Designing a Minibinder for Molybdopterin Biosynthesis Protein MoeE

The target was molybdopterin biosynthesis protein MoeE from Thermoprotei, or possibly one domain of it.

Target sequence: MIFKLCEKLPPMEEVEKQLRFNENTGCYVIFTGVVRGLTGDGEKVLGLYYEANESLASKVFSKIVEKAKKGIGIHDAVLYHKIGYAKVGEKVMYVGVSARGRAEAFEAIQELVNRIKKEVPIWKKEITESKEYWVGVKE

Starting binder sequence: QSKEEKEKEQLLAKLKALAERYSKKYGVNMTAEENSNGVIVVKVSGEGADDALIEAYLRALELARSKPALRNKMPELLNFYIEEAQ

Modelled complex:
């Protein structure tokens, strides 16, 4: 398992190398988060700014991965997340999973991405033409 | 008193109660206090501190999700950390 905060995301090839396999691993899936150019109401996004509580974020992610290993049965998971300023179109997150088969991998990637966005203390400030504000906690 | 101040007082009261309960449950020393800058600081020390801190943090997120004045201010209002032995 890897959790890493990065001022610059590494190349995808590094992420793939760090994702651990075993002799029964049949696939892996990588989710990439990218900065969108518009808000929900159509205002132009100039960029995002990310902060994190690194120690707490690492612990929360580790717990999420532990549950996925026991419940879904994945082999490994990784999270790389950008910190600092990110422009529109920039990649800001990689989430990778390895598993025996595609059913486990697809279920786990959806669960991990959803829980990371909901629970891991990585905070996003949205910077638009008119204002900047921290994005709120989802219901 | 503003809506944000009322909602923050409610969150602090909940976290103080939770700190007492979690200190017993996990065998740790957990506290929740507001500092001079108006930030709620949750500290945990002792064996089991990781689990206690994670659970306290997740409960704070759940509460903040339901409170419009707090949900956009989480990084400014809350600080969670493990206190190193001194």
């Amino acid at each position: 398992m890897i959790f890493k905060l990065c001022e610059k995301l590494p190349p995808m090839e590094e992420v793939e190398k760090q994702l651990r396999f075993n002799e029964n691993t049949g696939c892996y899936v990588i989710f990439t988060g990218v900065v969108r150019g518009l808000t929900g109401d159509g205002e132009k996004v100039l960029g995002l700014y990310y902060e994190a509580n690194e120690s707490l974020a690492s612990k929360v992610f580790s717990k999420i991965v532990e549950k996925a290993k026991k419940g879904i049965g994945i082999h490994d998971a990784v999270l790389y997340h950008k910190i600092g300023y990110a422009k529109v179109g920039e990649k800001v997150m990689y989430v990778g999973v390895s598993a025996r088969g595609r059913a486990e991998a697809f279920e786990a990637i959806q669960e991990l991405v959803n829980r990371i966005k909901k629970e891991v203390p990585i905070w996003k400030k949205e910077i638009t033409e008119s204002k900047e504000y921290w994005v709120g906690v989802k219901e | 008193q503003s809506k944000e101040e009322k909602e923050k007082e409610q969150l602090l009261a909940k976290l103080k109660a939770l700190a007492e309960r979690y200190s017993k449950k996990y065998g740790v020393n957990m506290t929740a206090e507001e500092n001079s800058n108006g930030v709620i600081v949750v500290k945990v020390s002792g064996e089991g501190a990781d689990d206690a801190l994670i659970e306290a943090y997740l409960r704070a997120l759940e509460l903040a999700r339901s409170k419009p004045a707090l949900r956009n201010k989480m990084p400014e209002l809350l600080n969670f950390y493990i206190e190193e032995a001194q």

All structures and outcomes below were predicted rather than measured, and real binding may differ.

1. Relative to the starting binder, swapping alanine 56 to isoleucine and isoleucine 82 to phenylalanine was predicted to favor complex formation. On the binder's third strand, Ile82 had only grazed target Lys59, whereas the larger ring lay against both Ser55 and Lys59. Binder residue 56, in the second helix, made no lasting target contact in either form, and nearby Asp51 gained a salt bridge to target Lys63. The ring was the likelier contributor, though it was not tested alone. This mutant became the template.

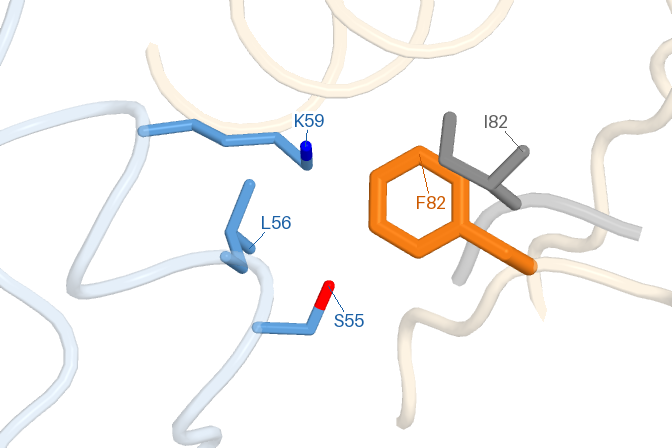
Isoleucine 82 to phenylalanine beside target Ser55, Leu56 and Lys59, with the old side chain gray, the new one orange and target residues blue. These views use one predicted model apiece and draw its polar contacts as dashes; the discussion ignores those that don't recur across predictions.

2. The template was changed by swapping tyrosine 81 to lysine, and the predicted result was enhanced binding. Neither side chain at this strand position held onto the target, and binder Leu61 lost contact with target Val137, so the contacts did not explain the gain. Lys81 was carried forward.

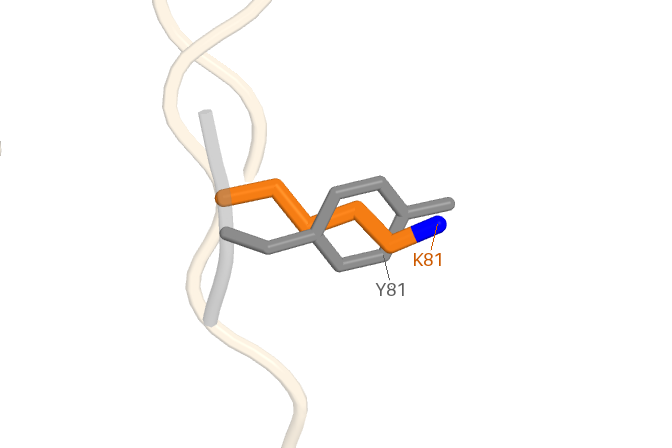
Tyrosine 81 to lysine, with no target residue near enough to draw.

3. With aspartate 50, proline 75 and phenylalanine 80 each swapped to asparagine, the computed affinity fell sharply. In the binder's second helix, a salt bridge to target Lys59 gave way to a hydrogen bond. Asn75, in a loop, still met target Trp123 and Trp134, but strand residue 80 lost its backbone hydrogen bond to target Asn53 and its contact with Leu56. Losing either the charge or the ring could have been costly. The template was kept.

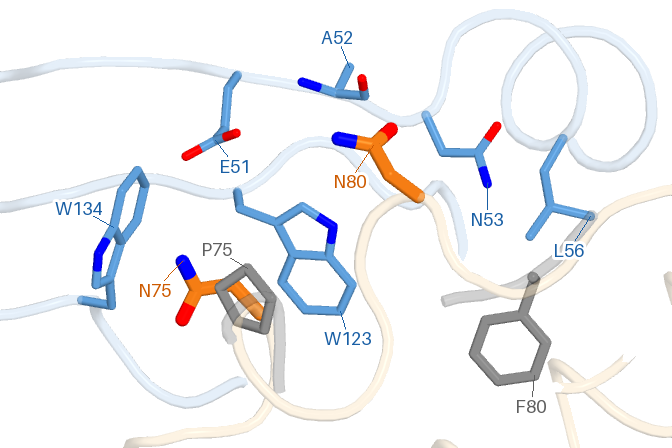
Proline 75 and phenylalanine 80 to asparagine, with target Glu51, Ala52, Asn53, Leu56, Trp123 and Trp134.

4. The phenylalanine 80 to serine mutant was predicted to grip the target less tightly. The small polar residue left target Leu56 and only brushed Asn53, and a new hydrogen bond from binder Asn79 to target Trp123 did not compensate. The ring probably both covered the leucine and held the backbone in position to bond. The swap was dropped.

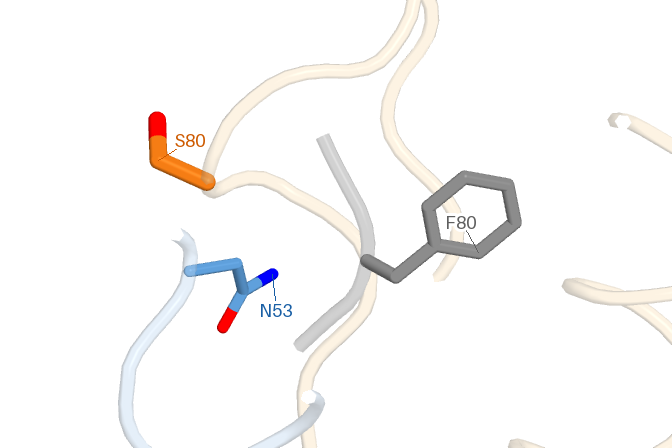
Phenylalanine 80 to serine near target Asn53, with the old binder overlaid on the new pose.

5. Relative to the template, swapping phenylalanine 80 to histidine seemed in the model to disfavor complex formation. Histidine lost the same contacts as serine, although binder Asn79 took up hydrogen bonding with target Asn53. A smaller, polar ring was apparently no substitute for a hydrophobic one beside target Leu56. Phe80 stayed.

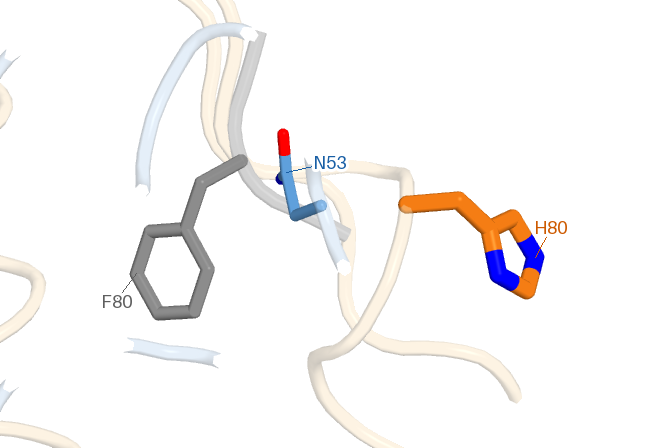
Phenylalanine 80 to histidine near target Asn53, with the old binder overlaid on the new pose.

6. The template was changed by swapping asparagine 72 to serine and phenylalanine 82 to valine, and impaired binding was predicted. The shorter loop residue gave up a hydrogen bond to the backbone of target Gly136, while valine fell short of target Ser55 and Lys59. The latter loss agreed with the first mutant in suggesting that position 82 needed reach, but the effects were not separated. Neither swap was kept.

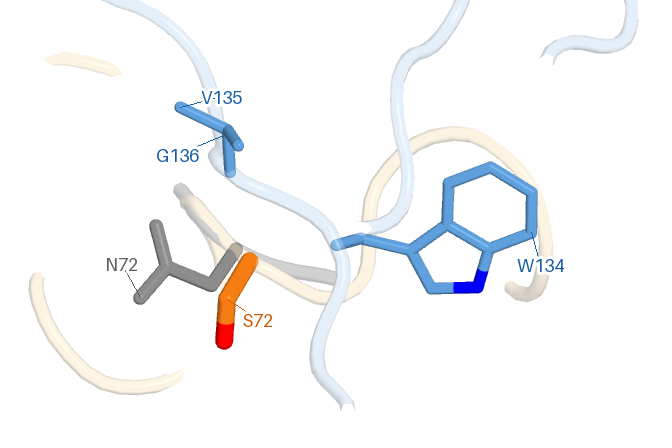
Asparagine 72 to serine, with target Trp134, Val135 and Gly136.

7. With leucine 53 swapped to isoleucine and glutamate 76 to tyrosine, the modelled affinity fell. Leu53, in the binder's second helix, had rested against target Leu56, but isoleucine, which branches closer to the backbone, hardly reached it. In the loop, tyrosine met target Trp134 as glutamate had and added no new partner. Looser hydrophobic packing was one possible cause. The template stood.

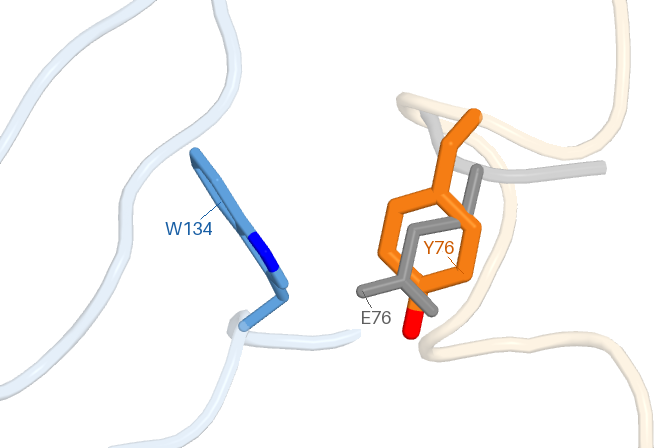
Glutamate 76 to tyrosine beside target Trp134.

8. The mutant combining aspartate 51 to asparagine, tyrosine 57 to phenylalanine and leucine 61 to methionine was predicted to grip far less tightly. All three lay in the binder's second helix. Asn51 offered target Lys63 a hydrogen bond in place of a salt bridge. Lacking the hydroxyl, Phe57 lost the hydrogen bond to the backbone of target Glu119, along with packing against that residue and Val60. Met61 traded target Glu119 for Val137. The helix had probably lost anchorage, though no single swap could be blamed, and all were discarded.

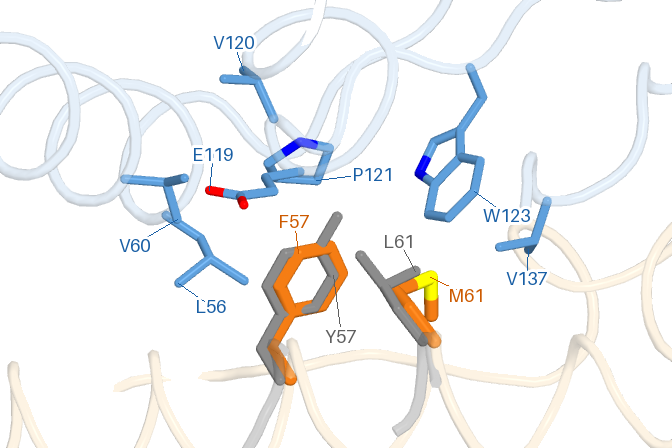
Tyrosine 57 to phenylalanine and leucine 61 to methionine, with target Leu56, Val60, Glu119, Val120, Pro121, Trp123 and Val137.

9. Relative to the template, swapping lysine 3 to leucine, lysine 6 to arginine and proline 75 to histidine was predicted to favor complex formation. The first two, in the binder's first helix, had no stable target contacts. His75 lay against target Trp123 and Trp134 as proline had, and added a hydrogen bond to target Glu51. A ring with a hydrogen bond donor plausibly suited this aromatic and acidic patch, although the swap was not isolated. This mutant became the template.

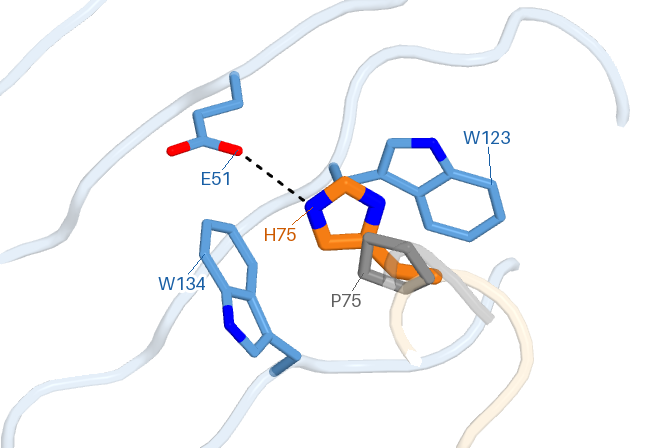
Proline 75 to histidine, with target Glu51, Trp123 and Trp134.

10. The template was changed by swapping glutamate 7 to glutamine, glutamate 47 to lysine and leucine 53 to isoleucine, and the computed result was impairment. Binder positions 7 and 47 did not engage the target, and Ile53 again only skimmed target Leu56. Binder His75 also moved its hydrogen bond from target Glu51 to Trp134. Ile53 was a suspect, having appeared in the seventh mutant too, but it had company both times. The swaps were dropped.

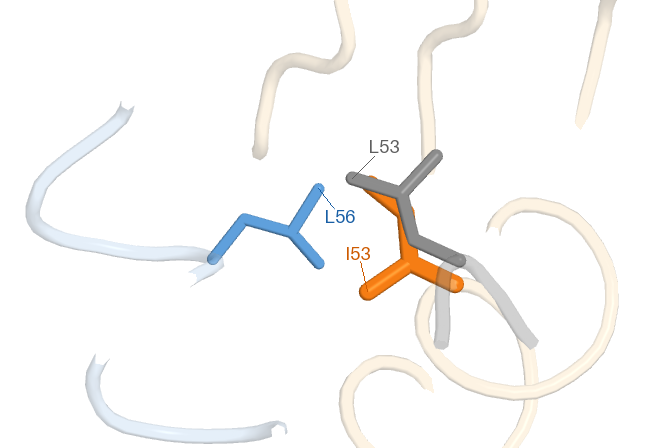
Leucine 53 to isoleucine beside target Leu56.

11. With glutamate 76 swapped to lysine, the predicted affinity held about steady. The reversed charge allowed a salt bridge to target Glu51 while contact with Trp134 persisted, but binder His75 lost its hydrogen bond to the same glutamate. One interaction seemed simply to have replaced another. The template was unchanged.

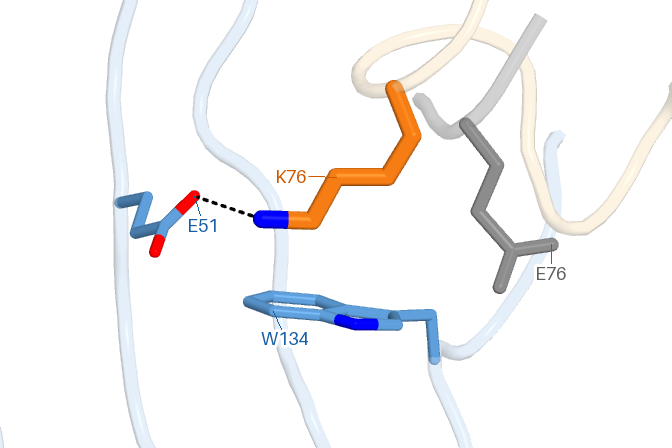
Glutamate 76 to lysine, with target Glu51 and Trp134.

12. The arginine 71 to lysine mutant was expected to grip the target less tightly. Both forms of this loop residue were positively charged and made only glancing contact near target Gly136. Target Val137 lost contact with binder Arg65 and gained it with Leu61. These small shifts gave no clear reason for the decline, and Arg71 remained.

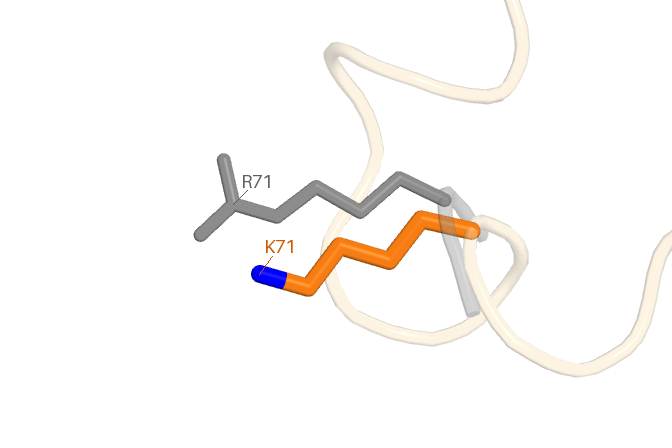
Arginine 71 to lysine, with no target residue near enough to draw.

13. Relative to the template, swapping aspartate 50 to serine and leucine 53 to lysine was predicted to disfavor complex formation strongly. Serine could not form the salt bridge to target Lys59, and Lys53 scarcely met target Leu56. Binder Asp51 lost its salt bridge to target Lys63 as well. Removing an acid and adding a base opposite a lysine-rich target helix probably spoiled the charge match. Neither swap was kept.

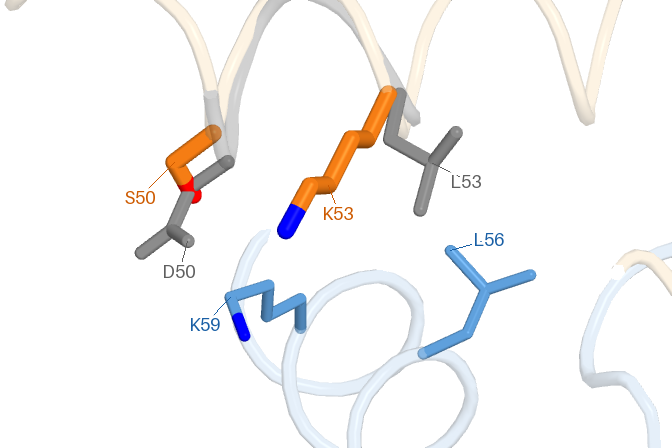
Aspartate 50 to serine and leucine 53 to lysine, with target Leu56 and Lys59.

14. The template was changed by swapping leucine 53 to isoleucine, arginine 71 to lysine and glutamate 76 to lysine, with essentially no net effect on predicted binding. Ile53 now leaned on target Lys59 instead of Leu56, Lys71 only brushed target Gly136, and Lys76 found no lasting partner. Binder Phe80 also left target Leu56, while binder Leu61 and Met74 gained contacts with target Val137 and Gly136, respectively. These gains may have offset the losses, so Ile53 was tolerable in some settings. The template stood.

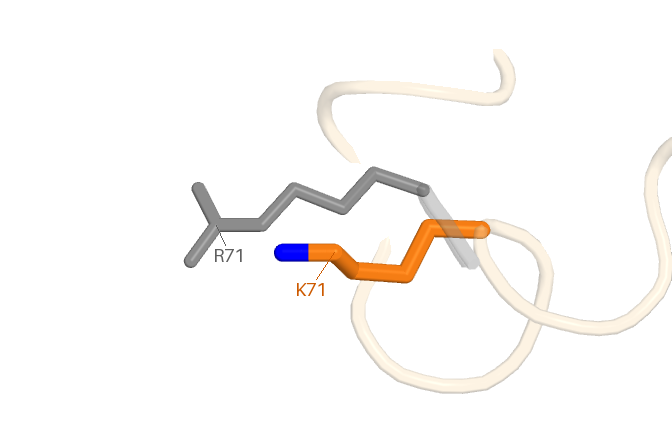
Arginine 71 to lysine, with no target residue within drawing range.

15. With arginine 71 swapped to lysine, asparagine 72 to serine and glutamate 76 to lysine, the computed affinity rose. Lys71 now lay against target Val137, and their backbones shared a hydrogen bond. Lys76 formed its salt bridge to target Glu51, again at the expense of the bond from binder His75. Ser72 only skimmed target Trp134 and Gly136, as Asn72 did in this template. Neither lysine had helped alone, so the combination may have let the loop settle closer to the target. This mutant became the template.

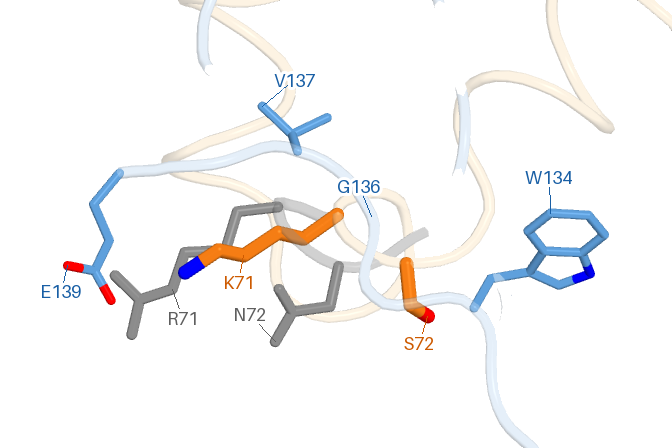
Arginine 71 to lysine and asparagine 72 to serine, with target Trp134, Gly136, Val137 and Glu139.

16. The mutant combining arginine 65 to phenylalanine, lysine 76 to leucine and phenylalanine 80 to histidine was predicted to grip far less tightly. In the binder's second helix, Phe65 still touched target Val137 but lost Glu139 and the hydrogen bond to the backbone of Lys138. Leu76 left target Glu51 and Trp134, and His80 repeated its earlier losses at target Asn53 and Leu56. His80 had been unfavorable alone, and removing two positive charges near target glutamates probably added to the cost. The swaps were discarded.

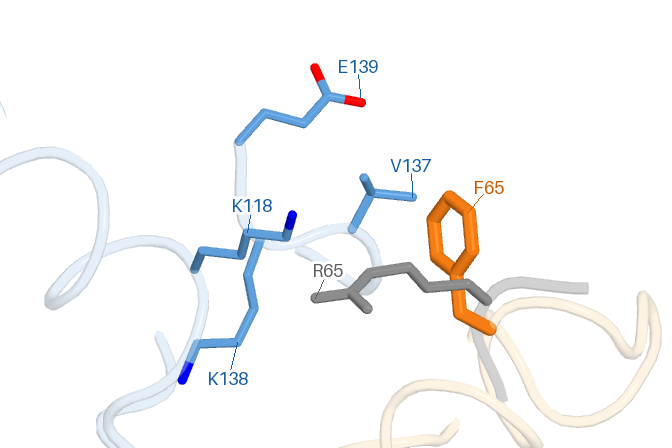
Arginine 65 to phenylalanine, with target Lys118, Val137, Lys138 and Glu139.

The fifteenth mutant was the best overall. It was predicted to bind far better than the starting design, with a confidently modelled interface.

Final binder sequence: QSLEEREKEQLLAKLKALAERYSKKYGVNMTAEENSNGVIVVKVSGEGADDALIEIYLRALELARSKPALKSKMHKLLNFKFEEAQ

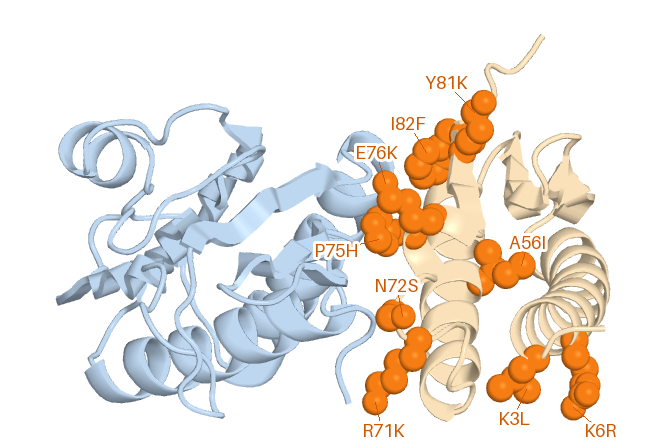
The final complex, with the target pale blue, the binder pale orange and the side chains that differ from the start as orange spheres.

Along the target helix bearing Leu56, the predictions favored hydrophobic cover combined with negative charge. Binder Leu53, Tyr57 and Phe80 surrounded that leucine, Phe82 reached target Ser55 and Lys59, and binder Asp50 and Asp51 paired with target Lys59 and Lys63. Binder Tyr57 also supplied a hydrogen bond to the backbone of target Glu119, against which binder Leu58 and Leu61 rested.

Around target Glu51, Trp123, Trp134 and the loop containing Val137, the predictions favored side chains able to both pack and donate hydrogen bonds: binder Arg65, His75 and Lys76, together with Lys71 when Ser72 and Lys76 accompanied it. The clearest thing to avoid was a polar replacement for binder Phe80. Neutralizing the aspartates, placing lysine at 53, removing the Tyr57 hydroxyl, shrinking Phe82 and making positions 65 and 76 hydrophobic also appeared unfavorable, though each was tested only alongside other swaps.